A binder for this site on an AraC family transcriptional regulator from Bacteroidales faces a mixed surface. Its helices and loops place aliphatic and aromatic side chains among glutamates, aspartates and lysines, so covering the nonpolar groups also means accommodating their charged neighbors.

The target sequence is: MDNGLTRDRTAEMIGTNRTYLSRVINEKTGMSFVNYLNSYRIEKALEILSDTDDDTPLKAIGPAVGFSSMSTFYKLFQEKVGMTPTKYRQKIIEISKNDNLTKSA

The starting binder is a nanobody (VHH): QVKLQESGGGLVQPGGSLRLSCASSVPISSFNNMGWYRQAPGKQRELVAGIFRLGTTKYADSVKGRFTISRDDAKNTVFLQMNSLTTEDTAVYYCNAILISGGELYAYWGQGTQVTVSS

Predicted structure:
Amino acid sequence: MDNGLTRDRTAEMIGTNRTYLSRVINEKTGMSFVNYLNSYRIEKALEILSDTDDDTPLKAIGPAVGFSSMSTFYKLFQEKVGMTPTKYRQKIIEISKNDNLTKSA
Amino acid sequence: QVKLQESGGGLVQPGGSLRLSCASSVPISSFNNMGWYRQAPGKQRELVAGIFRLGTTKYADSVKGRFTISRDDAKNTVFLQMNSLTTEDTAVYYCNAILISGGELYAYWGQGTQVTVSS
């Protein structure tokens, strides 16, 4: 993930006006551009953490999905997911290794 | 109550195709991710394919290029298209969904559908 991703860079990558991009994001999602971007980054982090074959160190996940600060990454991950990245990865590993698949919720 | 129901399994000859469906009783947009696992007798279950909220897909190496996972949010359904099947694909296939809510992770599983690849 590009750590320097911004509204201007995103607009450049998709070839549109940056004011228009912000307006569309707000109309479609109800979020500011920054909040939308951070939500997207957290979703990408969940994808990395959900891949049990991916051994990316926890320290590297924030930068990989575009956060420049580890403390910001951990704060937003906890806020949006409700658990730490460590706990999330542990739970996914437990699910993938369970022999008993016949339970329903 | 979340319920997942698989369908589309059955008996097929090597080289054949099957399409599995997993219908959810709740909007699949509410899940963090969904996927297909399989378990052959005497083996541990293994991930076959996963699909995330943003549409990213992941596949086990053994099925890459042959299987395709997809989702249809309007129908609350996830699909697994299985092509070029071999006897090694014989297993019970389970639909899985992960919900993150209130700081907890919940895993939901269907009852499974048997896929048997035999001449």

Residues are numbered sequentially along each chain, without an antibody numbering scheme. All structures and effects on binding described here are computed predictions, not laboratory measurements.

In the starting model, the binder's CDR2 lies along the target from Y40 to D51, while I98, I100, L105 and A107 of CDR3 meet a patch around target Y88 and I95. Each new design makes substitutions in the working design, the best binder so far, and is compared with it.

The combination F52→K/G103→W/Y108→M scores far below the starting design. Originally, F52 in CDR2 rests on target E47 and S50, G103 in CDR3 grazes target V81, G82 and M83, and binder Y108 has no consistent partner. The variant cannot be placed reliably on the target. Losing the ring at 52 or crowding position 103 could be responsible, but the effects cannot be separated.

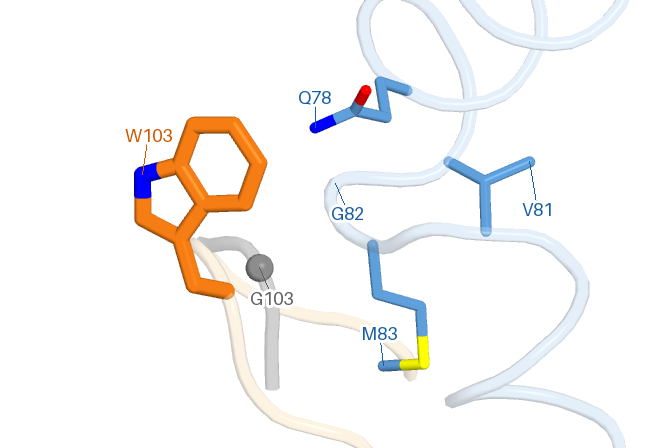
G103→W is shown near target Q78, V81, G82 and M83, with the old side chain gray, the new one orange and target residues blue. Here and below, any dashes link polar atoms that lie close in one sampled model; only those that persist from model to model count as bonds in the text.

With L54→Y in CDR2, predicted affinity is essentially unchanged. Leucine lies against target Y40, E43 and K44, whereas tyrosine, in a shifted pose, meets M31, S39 and E43 and makes a backbone hydrogen bond with E43. The salt bridge from binder R53 to target E43 disappears. The exchanges appear to balance, and leucine stays.

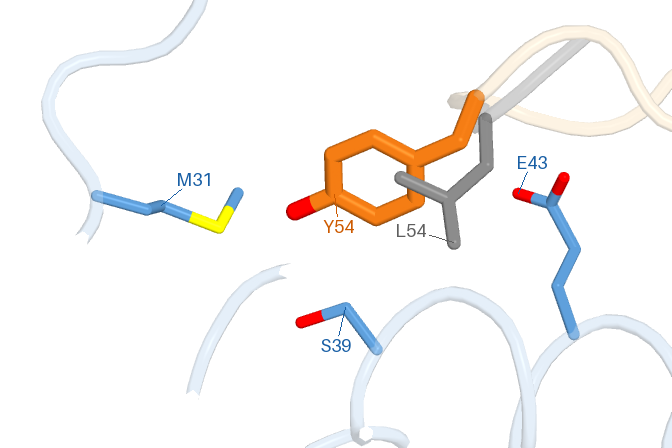
L54→Y is shown with target M31, S39 and E43, the old binder superimposed on the new pose.

F52→H/T56→Y/I100→M is strongly disfavored by the calculation. Besides replacing the phenyl ring at 52, it removes a threonine that hydrogen-bonds to target K44 and E47 and an isoleucine seated against target L46, V81 and Y88. No dependable pose emerges, and the fault could lie in either loop.

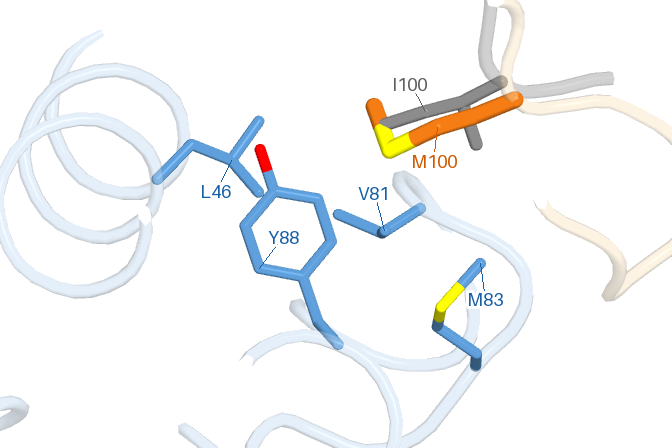
I100→M is shown with target L46, V81, M83 and Y88.

A107→Y in CDR3 scores level with the working design and is not kept. Both side chains contact target I95, so although some contacts rearrange elsewhere, the large ring finds no partner beyond the one a methyl group already reaches.

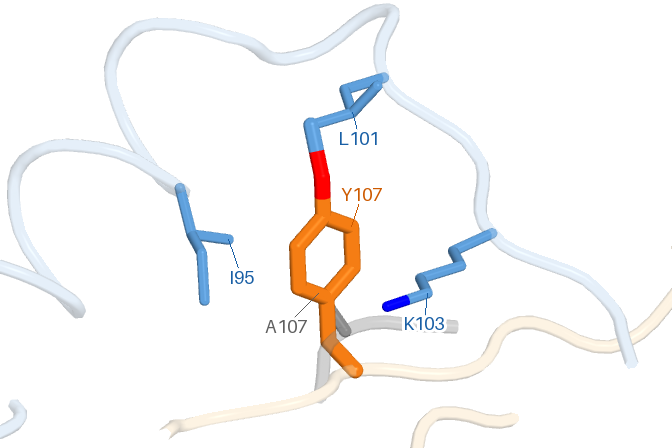
A107→Y is shown beside target I95, L101 and K103.

G103→T brings a predicted loss. Like glycine, threonine only brushes target G82 and M83, and the binder gives up the R53 salt bridge and the contact of L54 with target Y40 while making others. A branched residue may suit this part of CDR3 less well than flexible glycine.

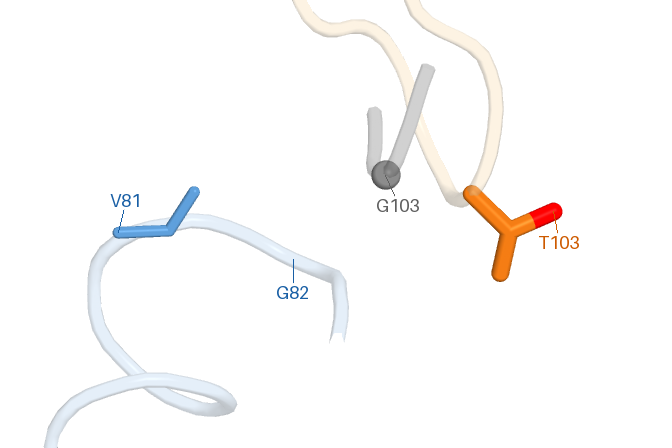
G103→T is shown next to target V81 and G82.

For L54→I, the calculation shows no clear preference. Isoleucine keeps target Y40 and E43, leaves K44 and reaches Y36 and S39, while the binder's R53 salt bridge is again lost. Position 54 seems to accept several largely nonpolar shapes, and the working design retains leucine.

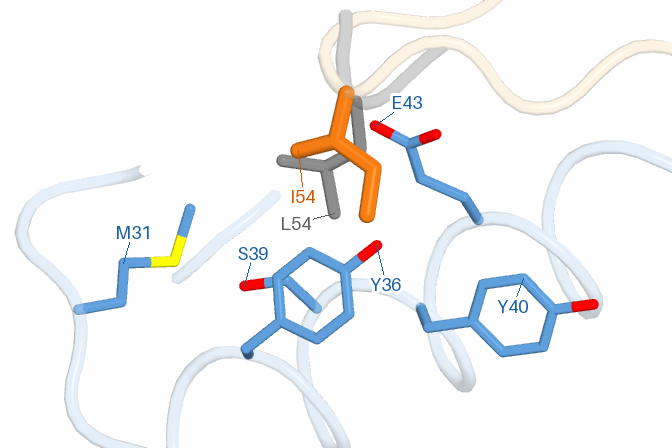
L54→I is shown among target M31, Y36, S39, Y40 and E43, the old binder superimposed on the new pose.

With L105→Q, predicted affinity decreases sharply. This CDR3 leucine sits among target Y88, K91, I92 and I95, and the glutamine variant has no well-defined position on the target. An aromatic ring, two isoleucines and the hydrocarbon stem of a lysine probably offer an amide little to replace its hydrogen bonds with water.

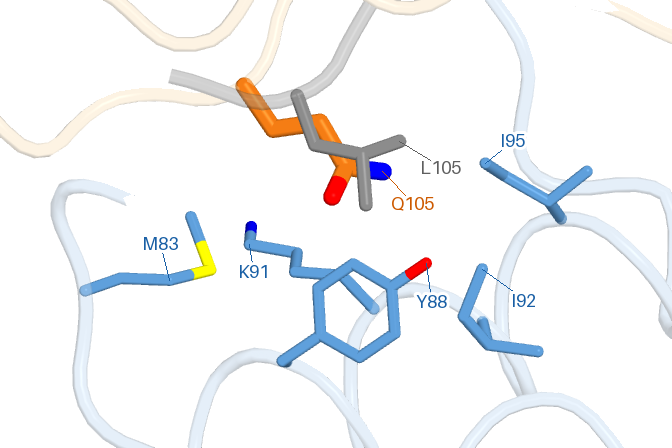
L105→Q is shown with target M83, Y88, K91, I92 and I95.

F52→L/I100→T/G103→A gives a large predicted loss. It trims the side chain against target E47 and S50, introduces a hydroxyl where isoleucine meets target L46, V81 and Y88, and adds a methyl group beside target G82. Polarity at 100 is a plausible cause, but the modelled complex is too uncertain to assign blame.

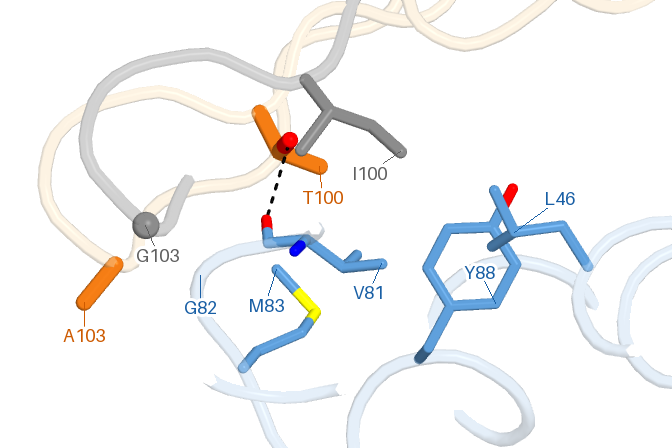
I100→T and G103→A are shown near target L46, V81, G82, M83 and Y88.

K58→F in CDR2 scores above the starting design and becomes the working design. Lysine forms a salt bridge with target D51, whereas phenylalanine lies against target E47 and S50. Nearby, binder F52 trades target S50 for E43 and L46. An exposed salt bridge is often worth little because water competes for both charges, so covering the helix with a ring may repay its loss.

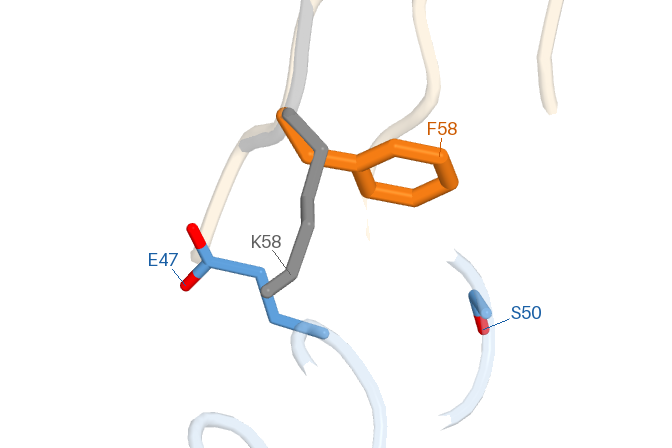
K58→F is shown with target E47 and S50, the old binder superimposed on the new pose.

The calculation strongly disfavors F52→Q/L54→N/I100→E. In the working design, F52 covers target E43, L46 and E47, L54 touches target Y36, S39 and E43, and I100 meets target V81, G82 and Y88. All three binder residues become polar or charged, and no reliable complex results. The cost of burying such groups is a likely explanation.

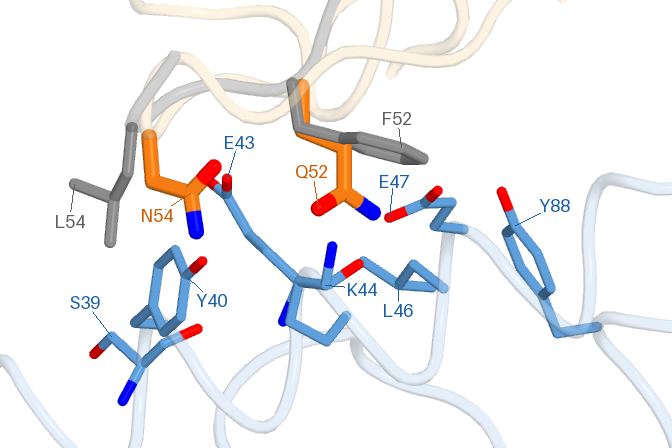
F52→Q and L54→N are superimposed on the earlier pose, with target S39, Y40, E43, K44, L46, E47 and Y88.

Predicted affinity increases with N33→P/F52→V/I100→V, and all three are carried forward. In CDR1, asparagine only grazes target Y88, while proline also lightly touches L46 and S50. V52 keeps target E43 and E47 but loses L46, and V100 adds target M83 to the partners of isoleucine. Hydrogen bonds appear from binder N32 to target E43 and from binder T56 to target E47. Smaller nonpolar side chains may let the loops settle more snugly, although no single substitution can take the credit.

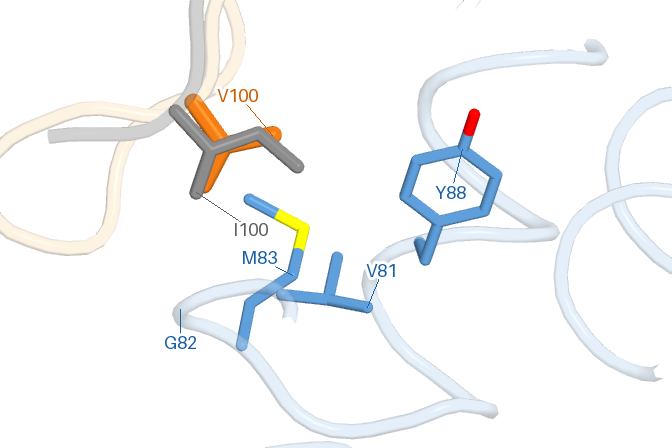
I100→V is shown against target V81, G82, M83 and Y88.

L99→G in CDR3 scores below the working design. Neither residue makes a consistent contact with the target, yet the neighboring V100 loses its contact with target Y88. Leucine may help hold the loop in shape, a support that flexible glycine would remove.

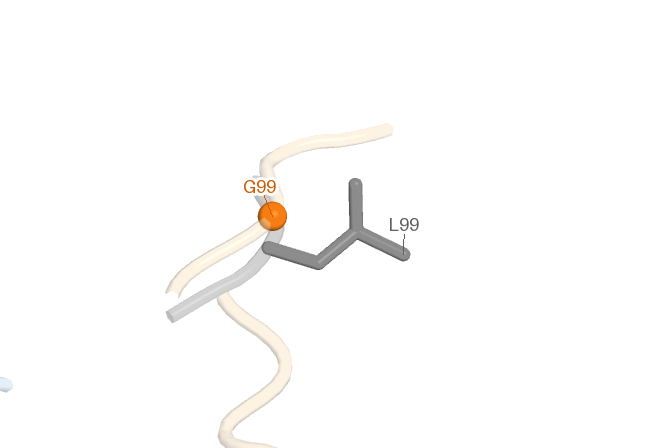
L99→G is shown with no target residue close enough to draw.

Applied to the present working design, L105→Q produces a large predicted loss. Leucine here contacts target M83, Y88, K91 and I92, and with glutamine the pose again becomes uncertain. The improvements elsewhere apparently cannot compensate.

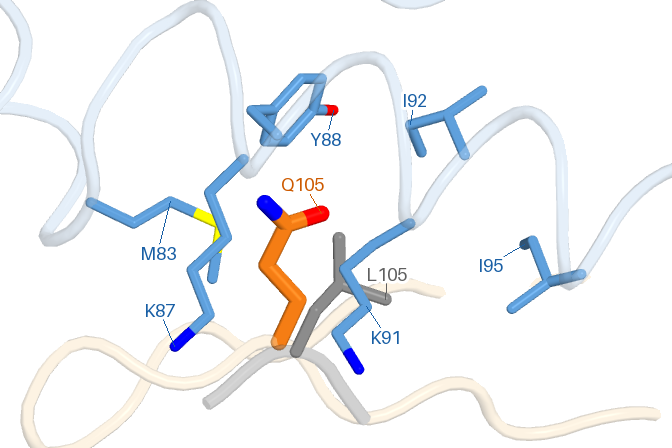
L105→Q is superimposed on the earlier pose, with target M83, K87, Y88, K91, I92 and I95.

L105→R also scores far below the working design, and no trustworthy pose is found. Arginine has a hydrocarbon stem, but it would bring a positive charge into the leucine's nonpolar seat, close to target K87 and K91. Together with glutamine, it suggests that this position needs a hydrophobic side chain.

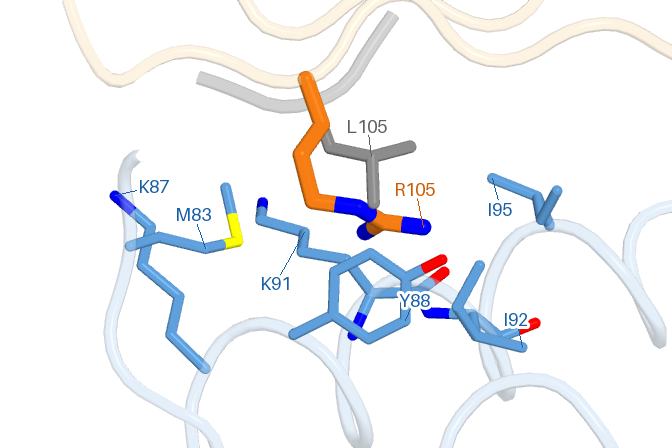
L105→R is superimposed on the earlier pose, with target M83, K87, Y88, K91, I92 and I95.

With P33→N/F58→K/V100→I, which restores three starting residues, predicted affinity decreases greatly. N33 replaces the light contacts of proline with hydrogen bonds to target S50 and Y88. K58 leaves target S50 and regains its salt bridge with D51, and I100 has the same partners as valine. Meanwhile, the hydrogen bonds from binder N32 and T56 vanish. The new polar contacts seem not to repay the altered fit, and V52 without its companions does not sustain the earlier gains.

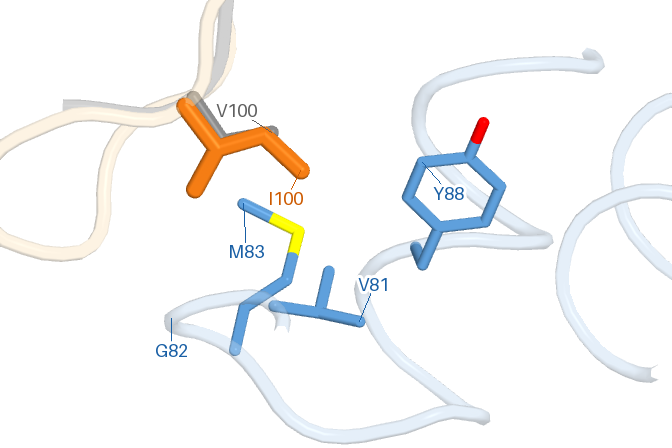
V100→I is shown against target V81, G82, M83 and Y88.

T56→G in CDR2 is favored by the calculation and enters the working design. Threonine hydrogen-bonds to target E47, which glycine merely brushes. Elsewhere, binder V52 gains target L46 and binder L105 loses target M83. Removing the side chain may let CDR2 fit the helix more easily, but the contacts alone do not explain the gain.

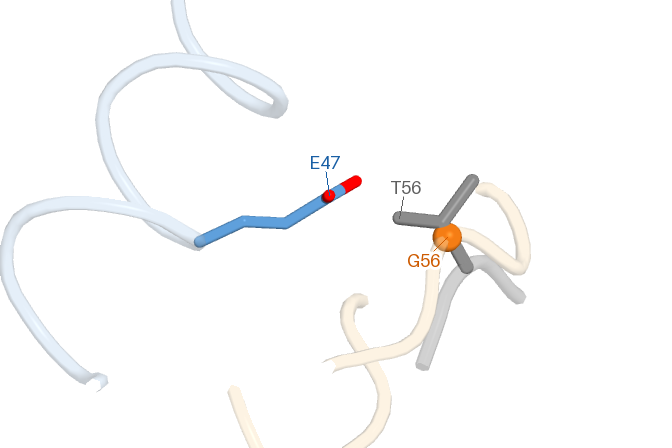
T56→G is shown beside target E47.

R53→F in CDR2 yields neither a predicted gain nor a loss, and arginine stays. Both residues make a backbone hydrogen bond with target E43. The starting salt bridge is already absent from the working design, so this side chain appears to contribute little.

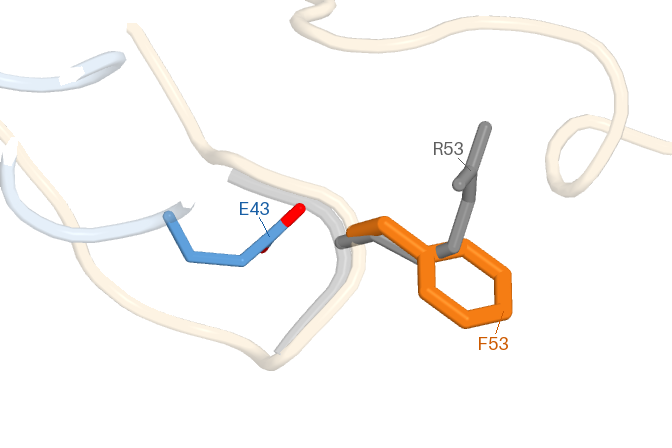
R53→F is shown beside target E43.

L54→R/G103→R/Y108→V scores far below the working design. Before the change, L54 lies against target Y40 and E43, G103 makes a backbone hydrogen bond with target K87, and Y108 rests on target K103. Afterward, the binder has no reliable placement. A bulky cation near target K87 could be costly, although either of the other substitutions may contribute.

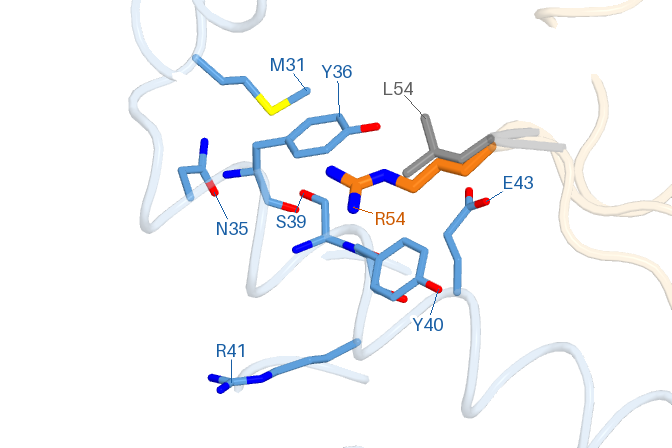
L54→R is superimposed on the earlier pose, with target M31, N35, Y36, S39, Y40, R41 and E43.

The best design overall carries N33→P/F52→V/T56→G/K58→F/I100→V. It scores far above the starting design, and its interface is predicted with confidence.

Its sequence is: QVKLQESGGGLVQPGGSLRLSCASSVPISSFNPMGWYRQAPGKQRELVAGIVRLGGTFYADSVKGRFTISRDDAKNTVFLQMNSLTTEDTAVYYCNAILVSGGELYAYWGQGTQVTVSS

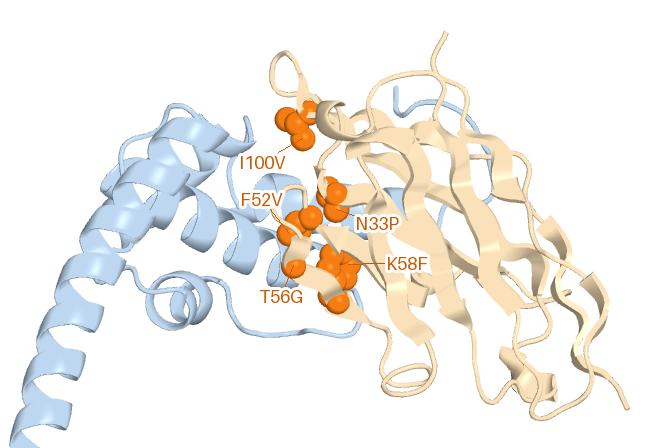
The final complex is shown with the target pale blue, the binder pale orange and the side chains that differ from the start as orange spheres.

The predictions favor a binder that covers two patches of this target with nonpolar side chains. In CDR3, the clearest preference is for leucine at 105, against target Y88, K91 and I92. It is accompanied by a compact aliphatic residue at 100, against target V81 to M83 and Y88. In CDR2, the favored arrangement has phenylalanine at 58 over target E47, S50 and D51, glycine at 56, and a largely nonpolar residue at 54 beside target E43. Valines at 52 and 100 and proline at 33 are supported as a set. Around these patches, binder N32 hydrogen-bonds to target E43, and framework residues Y37, Q39, R45 and W109 engage the target from I95 to L101, although their importance is untested.

Binder positions 53 and 107 accept an aromatic ring without predicted benefit. The calculation disfavors polar or charged residues at 105, threonine in place of G103, and glycine in place of L99. Combinations that put polar groups at 52 or 100, or enlarge 103, also fare poorly. Despite the many charges on this surface, the predictions favor a close nonpolar fit over preserving every salt bridge and hydrogen bond.